Researcher: The target is RsmD, a 16S rRNA guanine methyltransferase from Bacillota. The site is a stretch of beta sheet with its neighbouring loops and helices, and the binder is a nanobody, numbered sequentially rather than by an antibody scheme.

Target sequence: MRVITGKARGRKLKDCPRKEVRPTSQRAKEGIFNKIGPFLEGKVFLDLFAGSGNIGIEAISRGAELCIFIEKNSECVKIIYENLKNTGLNDFARVYRMDVRKGLKEVHKEKILLDYIFMDPPYFKNFYVPVIEKINNYSLLKEKGILVVEHYKSIDLPEKINSLVKGEVKKYGDSWVTYYFKS

Starting nanobody: EVQLVESGGGLVQAGDSLRLSCTASGRTSSIIGTAWFRQAPGKEREFVSVIKRSDGSTDYADSVRGRFSISADSAKNTVYLQMNSLKPEDTAVYYCAVLNVYLDDPDEFGPFASHWGQGTQVTVSS

Co-folded model of the target and the binder:
């Protein structure tokens, strides 16, 4: 996987070795950042279930002021750190080695508001709605913030979760990307 | 970029106190904590103490617990290590480091420190 645009354009990223961690495709990554960017100067980004940090590192490369990575697997955390060092982007990153629900609580305690939140939970787990509900209940998104959810095509995400309303759905083969925004 | 400057080291007698300072400048928004490490001649660098930026919580290596105290002055972007009841075995170069990774075990912090100071020598004579 390579950084597509920005400060670290063309740099290769190590992949997470865990079998249940699926990297976002280059096509899906390009599509996401065409929608939300292409440049993210001054934006604050949250990468949930971060894996190798592929999405969050792209955000920083495109000018994000801060990206918080939440990943509980210690091998993947080491990979995120290596990728941040090898791209020279570590000064724009925080890495929380913890469960996503605990990580969201930590972000809330720190009073950090996000322009973009990305999540790509393991398929076939009950993570989607509970995690999205916590994002809403902690009011983590800024007024014009966008929640980006990558999911398997068979996962049916609600039209509305509290104040978050489903917008566009983009299809990249069996992997779909759903956008939520504040109503 | 983050830059760290340590100060306050020196030569003291056993039983004396010293206060080390670590001042951070530059881009500090990624910092979640500041830690002190030390390295004695011929030894591996070891964890001494850490303070979390968001709530001021602290942790200490067992060898210094009760004698050393870490604190922060956010207005000055400075972290202090107050070292009381100093012993000859506290002789080392003391380094401050900033952390952008949350870990549960302080023994794991060293590989994940994002920036290091140049170090300040502390020498405790008997």
């Amino acid at each position: 996987m390579r950084v597509i645009t920005g400060k670290a354009r063309g740099r290769k990223l190590k992949d997470c070795p865990r079998k249940e961690v699926r990297p976002t495709s280059q096509r899906a990554k390009e599509g996401i950042f065409n929608k939300i960017g292409p440049f993210l100067e001054g934006k604050v980004f949250l990468d949930l279930f971060a894996g190798s940090g592929n999405i969050g590192i792209e955000a920083i490369s495109r000018g994000a002021e801060l990206c918080i990575f939440i990943e509980k697997n210690s091998e993947c955390v080491k990979i995120i750190y290596e990728n941040l060092k090898n791209t020279g982007l570590n000064d724009f990153a925080r890495v929380y080695r913890m469960d996503v629900r605990k990580g969201l609580k930590e972000v809330h305690k720190e009073k950090i508001l996000l322009d973009y939140i990305f999540m790509d939970p393991p398929y076939f787990k009950n993570f989607y709605v509970p995690v999205i509900e916590k994002i809403n209940n902690y009011s983590l998104l800024k007024e014009k913030g966008i929640l980006v959810v990558e999911h398997y095509k068979s996962i049916d995400l609600p039209e509305k979760i509290n104040s978050l309303v489903k917008g566009e759905v983009k299809k990249y083969g069996d992997s779909w990307v759903t956008y939520y925004f504040k109503s | 970029e983050v830059q760290l400057v340590e100060s306050g080291g020196g030569l003291v007698q056993a039983g004396d106190s010293l206060r080390l300072s670590c001042t951070a400048s530059g881009r500090t928004s990624s910092i979640i904590g500041t830690a002190w490490f030390r390295q004695a001649p011929g030894k591996e660098r070891e964890f001494v103490s850490v303070i979390k930026r968001s709530d001021g919580s602290t942790d200490y290596a067992d060898s210094v617990r009760g004698r050393f105290s870490i604190s922060a002055d956010s207005a000055k972007n400075t972290v202090y290590l107050q070292m009381n009841s100093l012993k000859p075995e506290d002789t080392a170069v003391y380094y401050c480091a900033v952390l952008n990774v949350y870990l549960d075990d302080p023994d794991e912090f060293g590989p994940f420190a994002s920036h290091w100071g140049q170090g300040t020598q502390v020498t405790v004579s008997s």

Modeller: All the structures and binding changes here come from computation, not measurement. At the start, the nanobody's CDR3 pairs its backbone with the target strand carrying Val95 and Arg97. CDR1 lies by target Asp91 to Arg94, and CDR2 reaches target Glu106 and Glu110. Each mutant is compared with the parent sequence, meaning the best design so far.

Researcher: What does F112V in CDR3 do?

Modeller: Predicted binding is essentially unchanged, so the parent sequence stays. Binder Phe112 rests against target Tyr81, which the smaller valine hardly reaches. In this background, the ring contact seems dispensable.

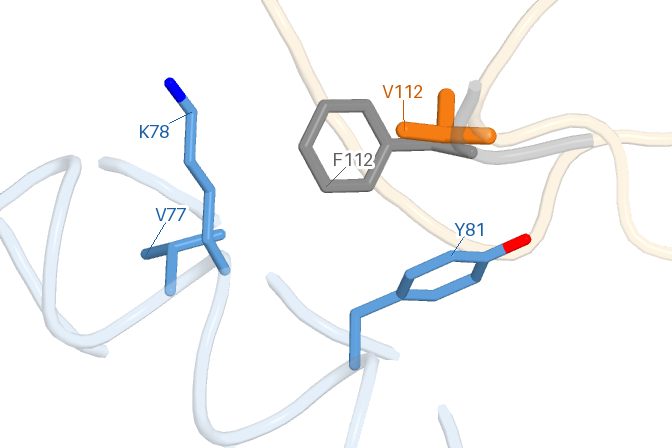
F112V near target Val77, Lys78 and Tyr81, with the old side chain gray, the new one orange and target residues blue. Only one of the repeated predictions is pictured each time, with dashes for its possible hydrogen bonds; the discussion ignores those that don't recur across predictions.

Researcher: And S30R, in CDR1?

Modeller: Predicted affinity falls sharply. Binder Ser30 hydrogen-bonds to the backbone of target Asp91, whereas the arginine mutant has no reliable placement on the target. A long, charged side chain probably cannot fit so close to that loop.

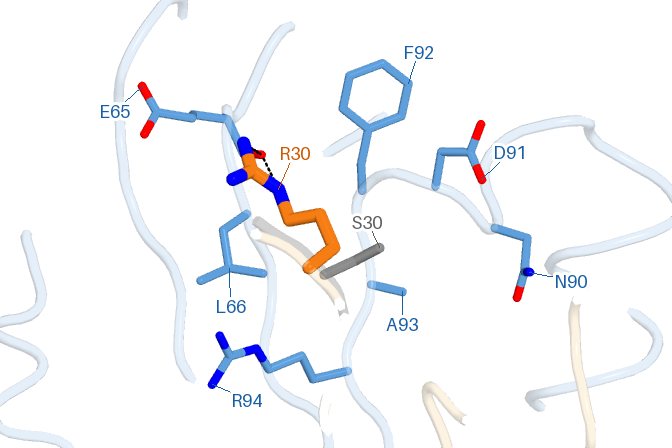
S30R beside target Glu65 and the stretch from Asn90 to Arg94.

Researcher: How does N100H in CDR3 fare?

Modeller: It underperforms in silico. Binder Asn100 hydrogen-bonds to target Asn90 and to the backbone at Asn90 and Ala93. Histidine keeps only the main-chain pairing with target Val95, perhaps because its ring cannot reproduce the amide's bonding geometry.

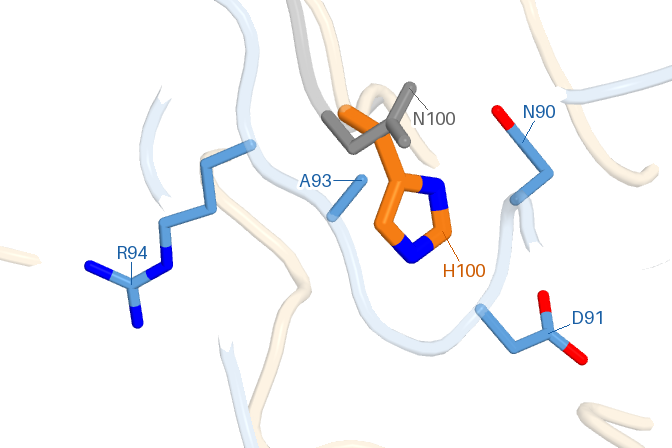
N100H with target Asn90, Asp91, Ala93 and Arg94.

Researcher: What about S54H in CDR2 together with L103Y in CDR3?

Modeller: The modelled interaction is about as strong as before, and neither substitution is kept. Binder His54 retains serine's contact with target Glu110 and adds a hydrogen bond to target Glu106. Binder Tyr103 lies against target Arg97, as leucine does. An exposed hydrogen bond often gains little, since it replaces bonds to water.

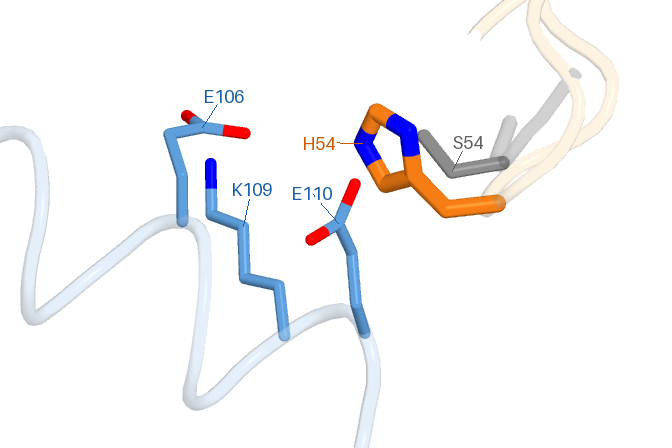
S54H near target Glu106, Lys109 and Glu110.

Researcher: What happens with S30A?

Modeller: Predicted affinity holds level, and the parent sequence keeps serine. Alanine gives up the hydrogen bond to target Asp91 and leans on target Phe92, which may be a roughly even trade. Elsewhere, binder Lys52 loses both its salt bridge to target Glu106 and its closeness to the like-charged target Lys109.

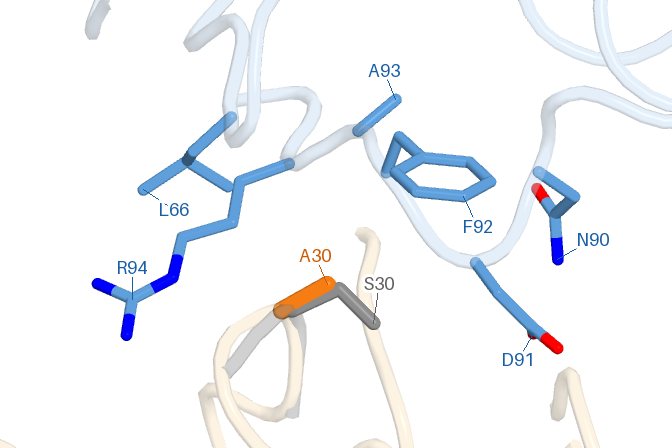
S30A beside target Asp91, Phe92 and Arg94.

Researcher: And next door in CDR1, I31D?

Modeller: By the model, it is about equally likely to bind, so it is not carried forward. Either side chain only grazes target Arg94, which may explain why a charge is tolerated. Nearby, binder Ser29 replaces binder Arg27 in bonding to the backbone of target Glu65.

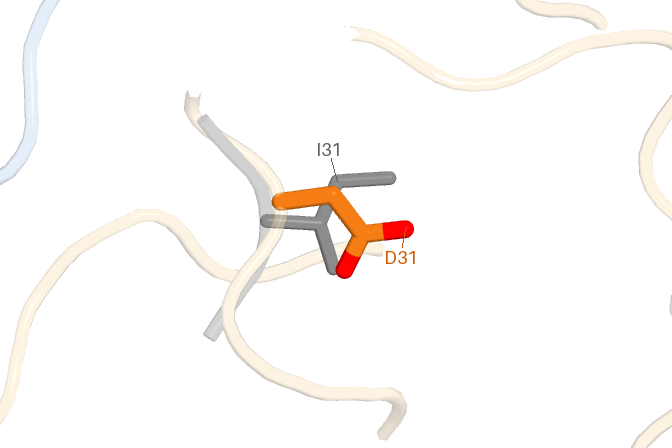
I31D, with no target residue near enough to be drawn.

Researcher: What does S30D give?

Modeller: Predicted binding is greatly reduced. The serine's bond to target Asp91 gives way to a complex too uncertain to interpret. Plausibly, a carboxylate is unwelcome beside that acidic residue and the loop's backbone oxygens.

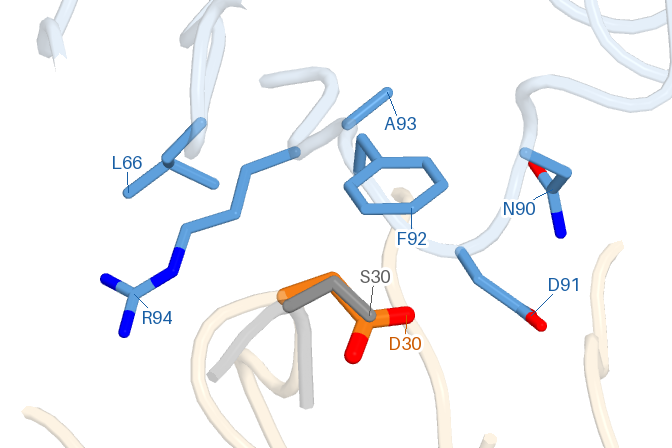
S30D next to target Asn90, Asp91 and Phe92.

Researcher: How about N100W?

Modeller: That mutant is far less likely to bind, by the model, and no dependable bound arrangement emerges. Tryptophan is probably too bulky for the spot where asparagine bonds to target Asn90 and Ala93, and it may disrupt the pairing with target Val95.

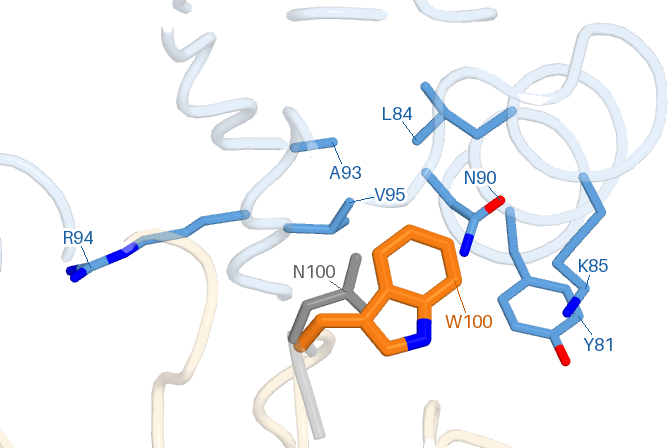
N100W among target Tyr81, Leu84, Asn90, Ala93 and Val95.

Researcher: What if S54T and N100H come together?

Modeller: The pair outperforms in silico and becomes the parent sequence. Binder Thr54 touches target Glu110, as serine does. Binder His100 loses asparagine's bonds to target Asn90 and Ala93, but stays paired with target Val95 and now rests on target Asp91. The backbones of binder Val2 and Ser30 gain bonds to target Asp91 and Arg94 respectively, while binder Lys52 loses its salt bridge and binder Tyr102 its pairing with target Arg97.

Since N100H alone lowers predicted affinity, Thr54 appears to matter, though its own contact does not show why. Without a mutant carrying only S54T, it is unclear whether histidine contributes.

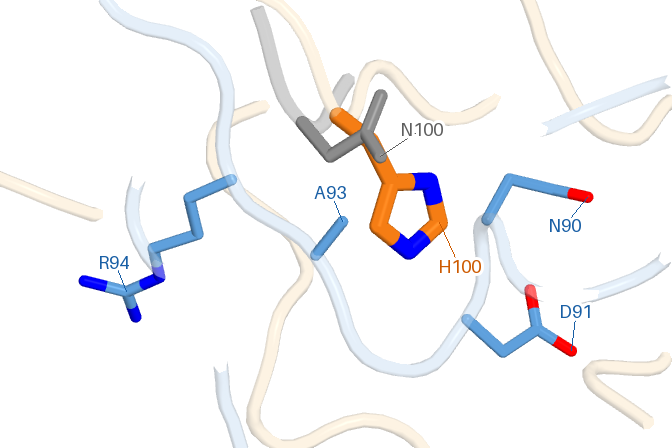
N100H in the double mutant, with target Asn90, Asp91, Ala93 and Arg94.

Researcher: On that parent sequence, what does I32V in CDR1 do?

Modeller: The modelled interaction gets much weaker. Binder Ile32 spans target Arg94 and Tyr96, neighbours on one face of the strand, while valine reaches only Arg94. CDR3 gains some contacts, but the new backbone bonds from binder Val2 and Ser30 vanish. Isoleucine's extra carbon seems necessary to reach the aromatic ring.

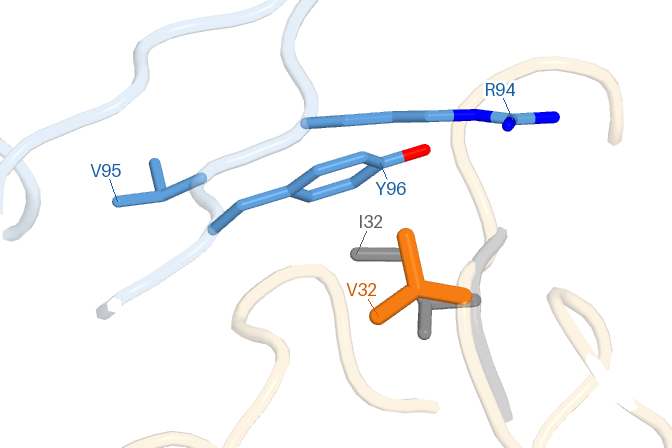
I32V over target Arg94, Val95 and Tyr96.

Researcher: And I32Q?

Modeller: Predicted affinity drops steeply, and the nanobody cannot be placed with confidence. Glutamine has length but ends in a polar amide, which suggests that covering target Arg94 and Tyr96 takes a nonpolar surface as well as reach.

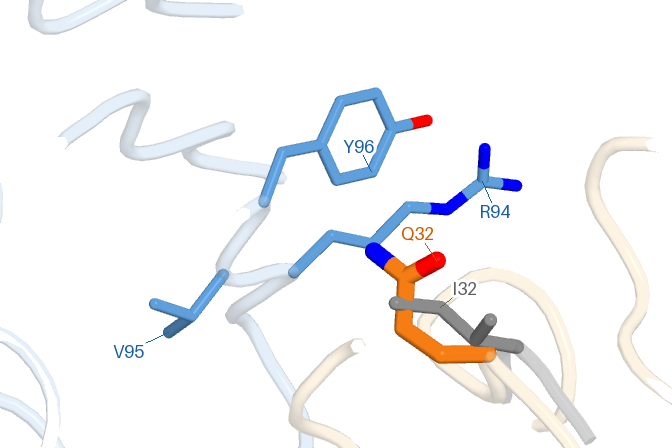
I32Q facing target Arg94, Val95 and Tyr96.

Researcher: What comes of I31M?

Modeller: Predicted binding is reduced. Methionine, like isoleucine, scarcely meets target Arg94, so its direct contacts do not explain the result. The effect may be indirect, as binder Val2, Ser30 and Ala113 lose backbone bonds to target Asp91, Arg94 and Tyr81 respectively.

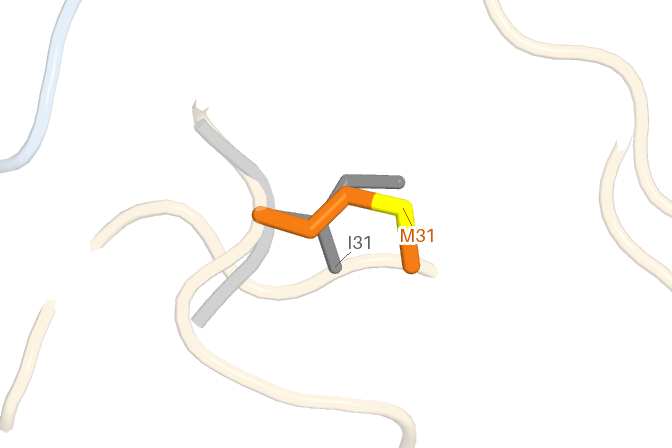
I31M, with no target residue within drawing range.

Researcher: What about E108I in CDR3?

Modeller: It underperforms by a wide margin in silico. Binder Glu108 forms a salt bridge with target Arg97, while isoleucine finds no lasting partner. Binder Leu103 now lies against that arginine, but nonpolar contact apparently cannot replace the charge pair.

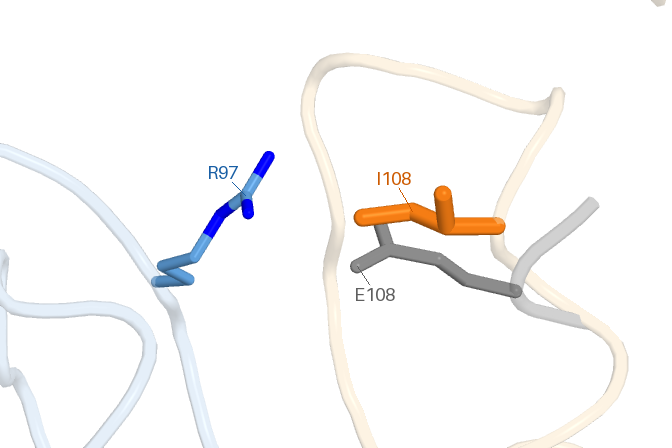
E108I opposite target Arg97.

Researcher: How does F112I compare?

Modeller: The model makes it much less likely to bind. In this parent sequence, binder Phe112 lies against target Lys78 as well as Tyr81, whereas isoleucine only brushes Tyr81. CDR1 contacts also rearrange. Valine's neutral result comes from the starting background, so the ring may matter more now that it covers more of the helix.

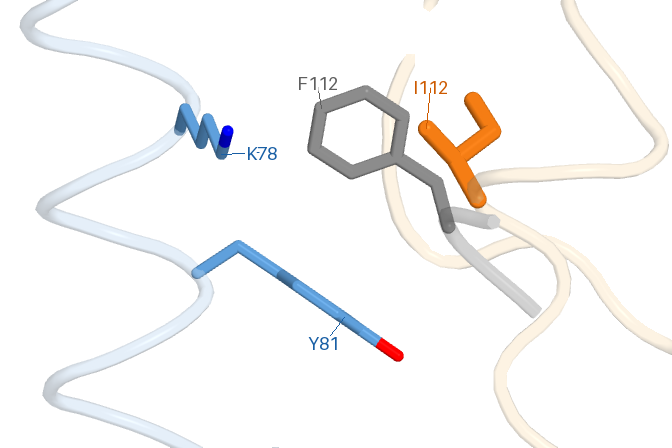
F112I beside target Lys78 and Tyr81.

Researcher: And S29W with I32G, both in CDR1?

Modeller: Predicted affinity falls a long way, with no trustworthy structure for the complex. In the parent sequence, binder Ser29 makes a backbone hydrogen bond to target Arg94, and binder Ile32 covers target Arg94 and Tyr96. Removing that side chain could be enough, given the other substitutions there, but the bulky tryptophan's share cannot be separated.

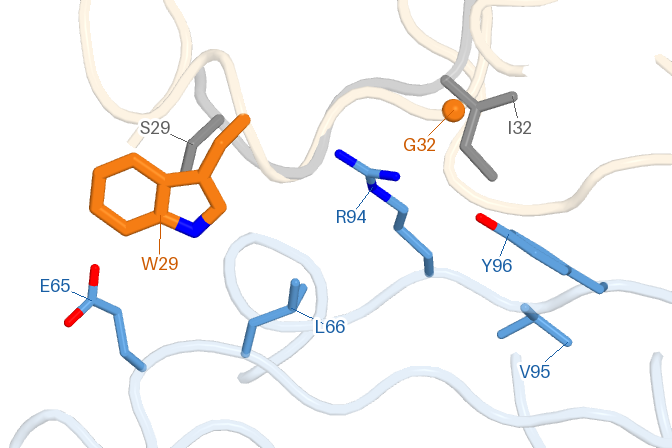
S29W and I32G with target Glu65, Leu66, Arg94 and Tyr96.

Researcher: What about S30G in CDR1 with Y102I in CDR3?

Modeller: The modelled interaction becomes far weaker, and its geometry is unresolved. Glycine removes the hydroxyl of binder Ser30 near target Asp91 and may loosen the loop. Isoleucine removes the ring that binder Tyr102 lays against target Tyr96 and Met98. Either substitution, or both, could be responsible.

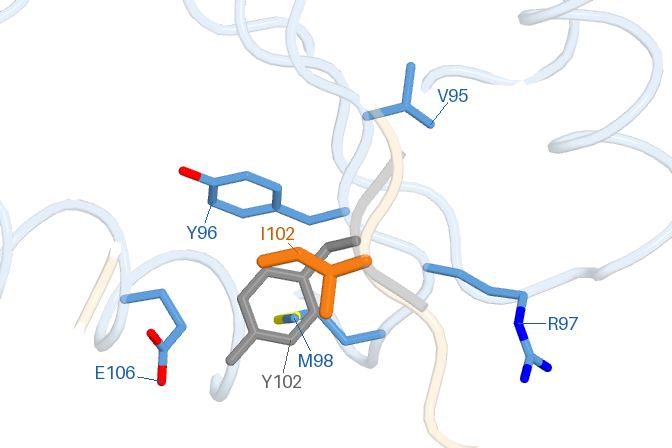
Y102I near target Val95, Tyr96, Arg97, Met98 and Glu106.

Researcher: What does F112Y do?

Modeller: Predicted affinity rises, and Tyr112 joins Thr54 and His100 in the parent sequence. Tyrosine keeps phenylalanine's contacts with target Lys78 and Tyr81 and extends to target Val77. A slightly longer aromatic side chain seems to cover this helix better. Binder Ser30 also gains contact with target Phe92.

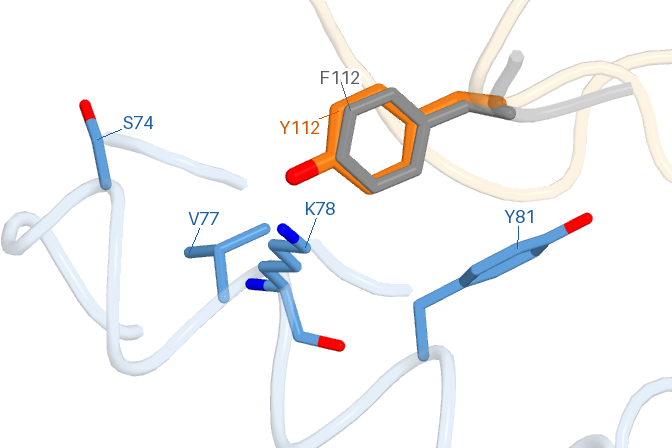
F112Y alongside target Ser74, Val77, Lys78 and Tyr81.

Researcher: And S30A on this parent sequence?

Modeller: Predicted binding is improved, and the substitution is kept. Binder Ala30 loses serine's hydrogen bond to target Asp91, but retains the contact with target Phe92 and the backbone bond to target Arg94. Binder Val2 also settles against target Asp91, and binder His115 gains a hydrogen bond to target Asn90. The same substitution is neutral in the starting design, so perhaps a small nonpolar group pays off only once this residue's backbone is anchored.

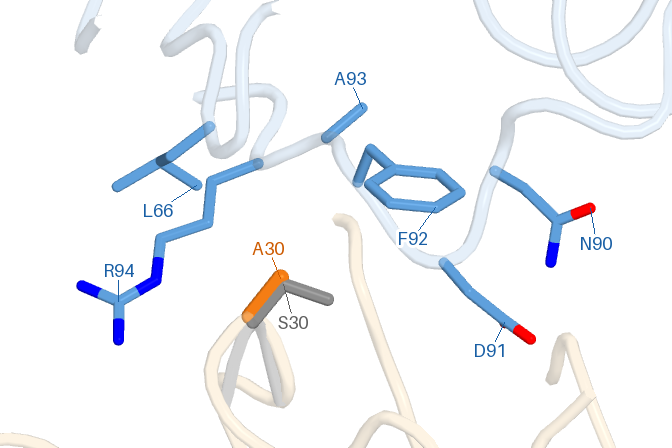
S30A with target Asn90, Asp91, Phe92 and Arg94.

Researcher: Which design is best overall?

Modeller: The one carrying S30A, S54T, N100H and F112Y. It far outperforms the starting nanobody in silico, and its interface is predicted with confidence.

Final nanobody: EVQLVESGGGLVQAGDSLRLSCTASGRTSAIIGTAWFRQAPGKEREFVSVIKRTDGSTDYADSVRGRFSISADSAKNTVYLQMNSLKPEDTAVYYCAVLHVYLDDPDEFGPYASHWGQGTQVTVSS

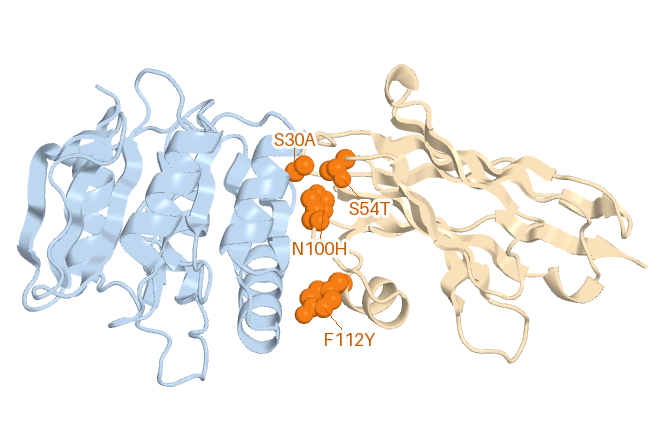
The whole final complex, with the target pale blue, the binder pale orange and the side chains that differ from the start as orange spheres.

Researcher: So what does this target want from a binder?

Modeller: The predictions favor a CDR3 that pairs its backbone with target Val95 through binder positions 100 and 102, with Tyr102 lying over target Tyr96 and Met98. Around that core, they favor isoleucine at binder position 32 to span target Arg94 and Tyr96, glutamate at 108 to meet target Arg97, and tyrosine at 112 to cover target Val77, Lys78 and Tyr81. Binder position 30 suits a small, uncharged side chain, with alanine preferred in the final background. Binder His100 is favored only in the company of Thr54.

They argue against charge at binder position 30, shorter or polar residues at 32, tryptophan at 100, a nonpolar residue at 108 and, once Thr54 and His100 are present, loss of the ring at 112. Because one substitution can fare differently as the parent sequence changes, each preference is best trusted in the background where it appears.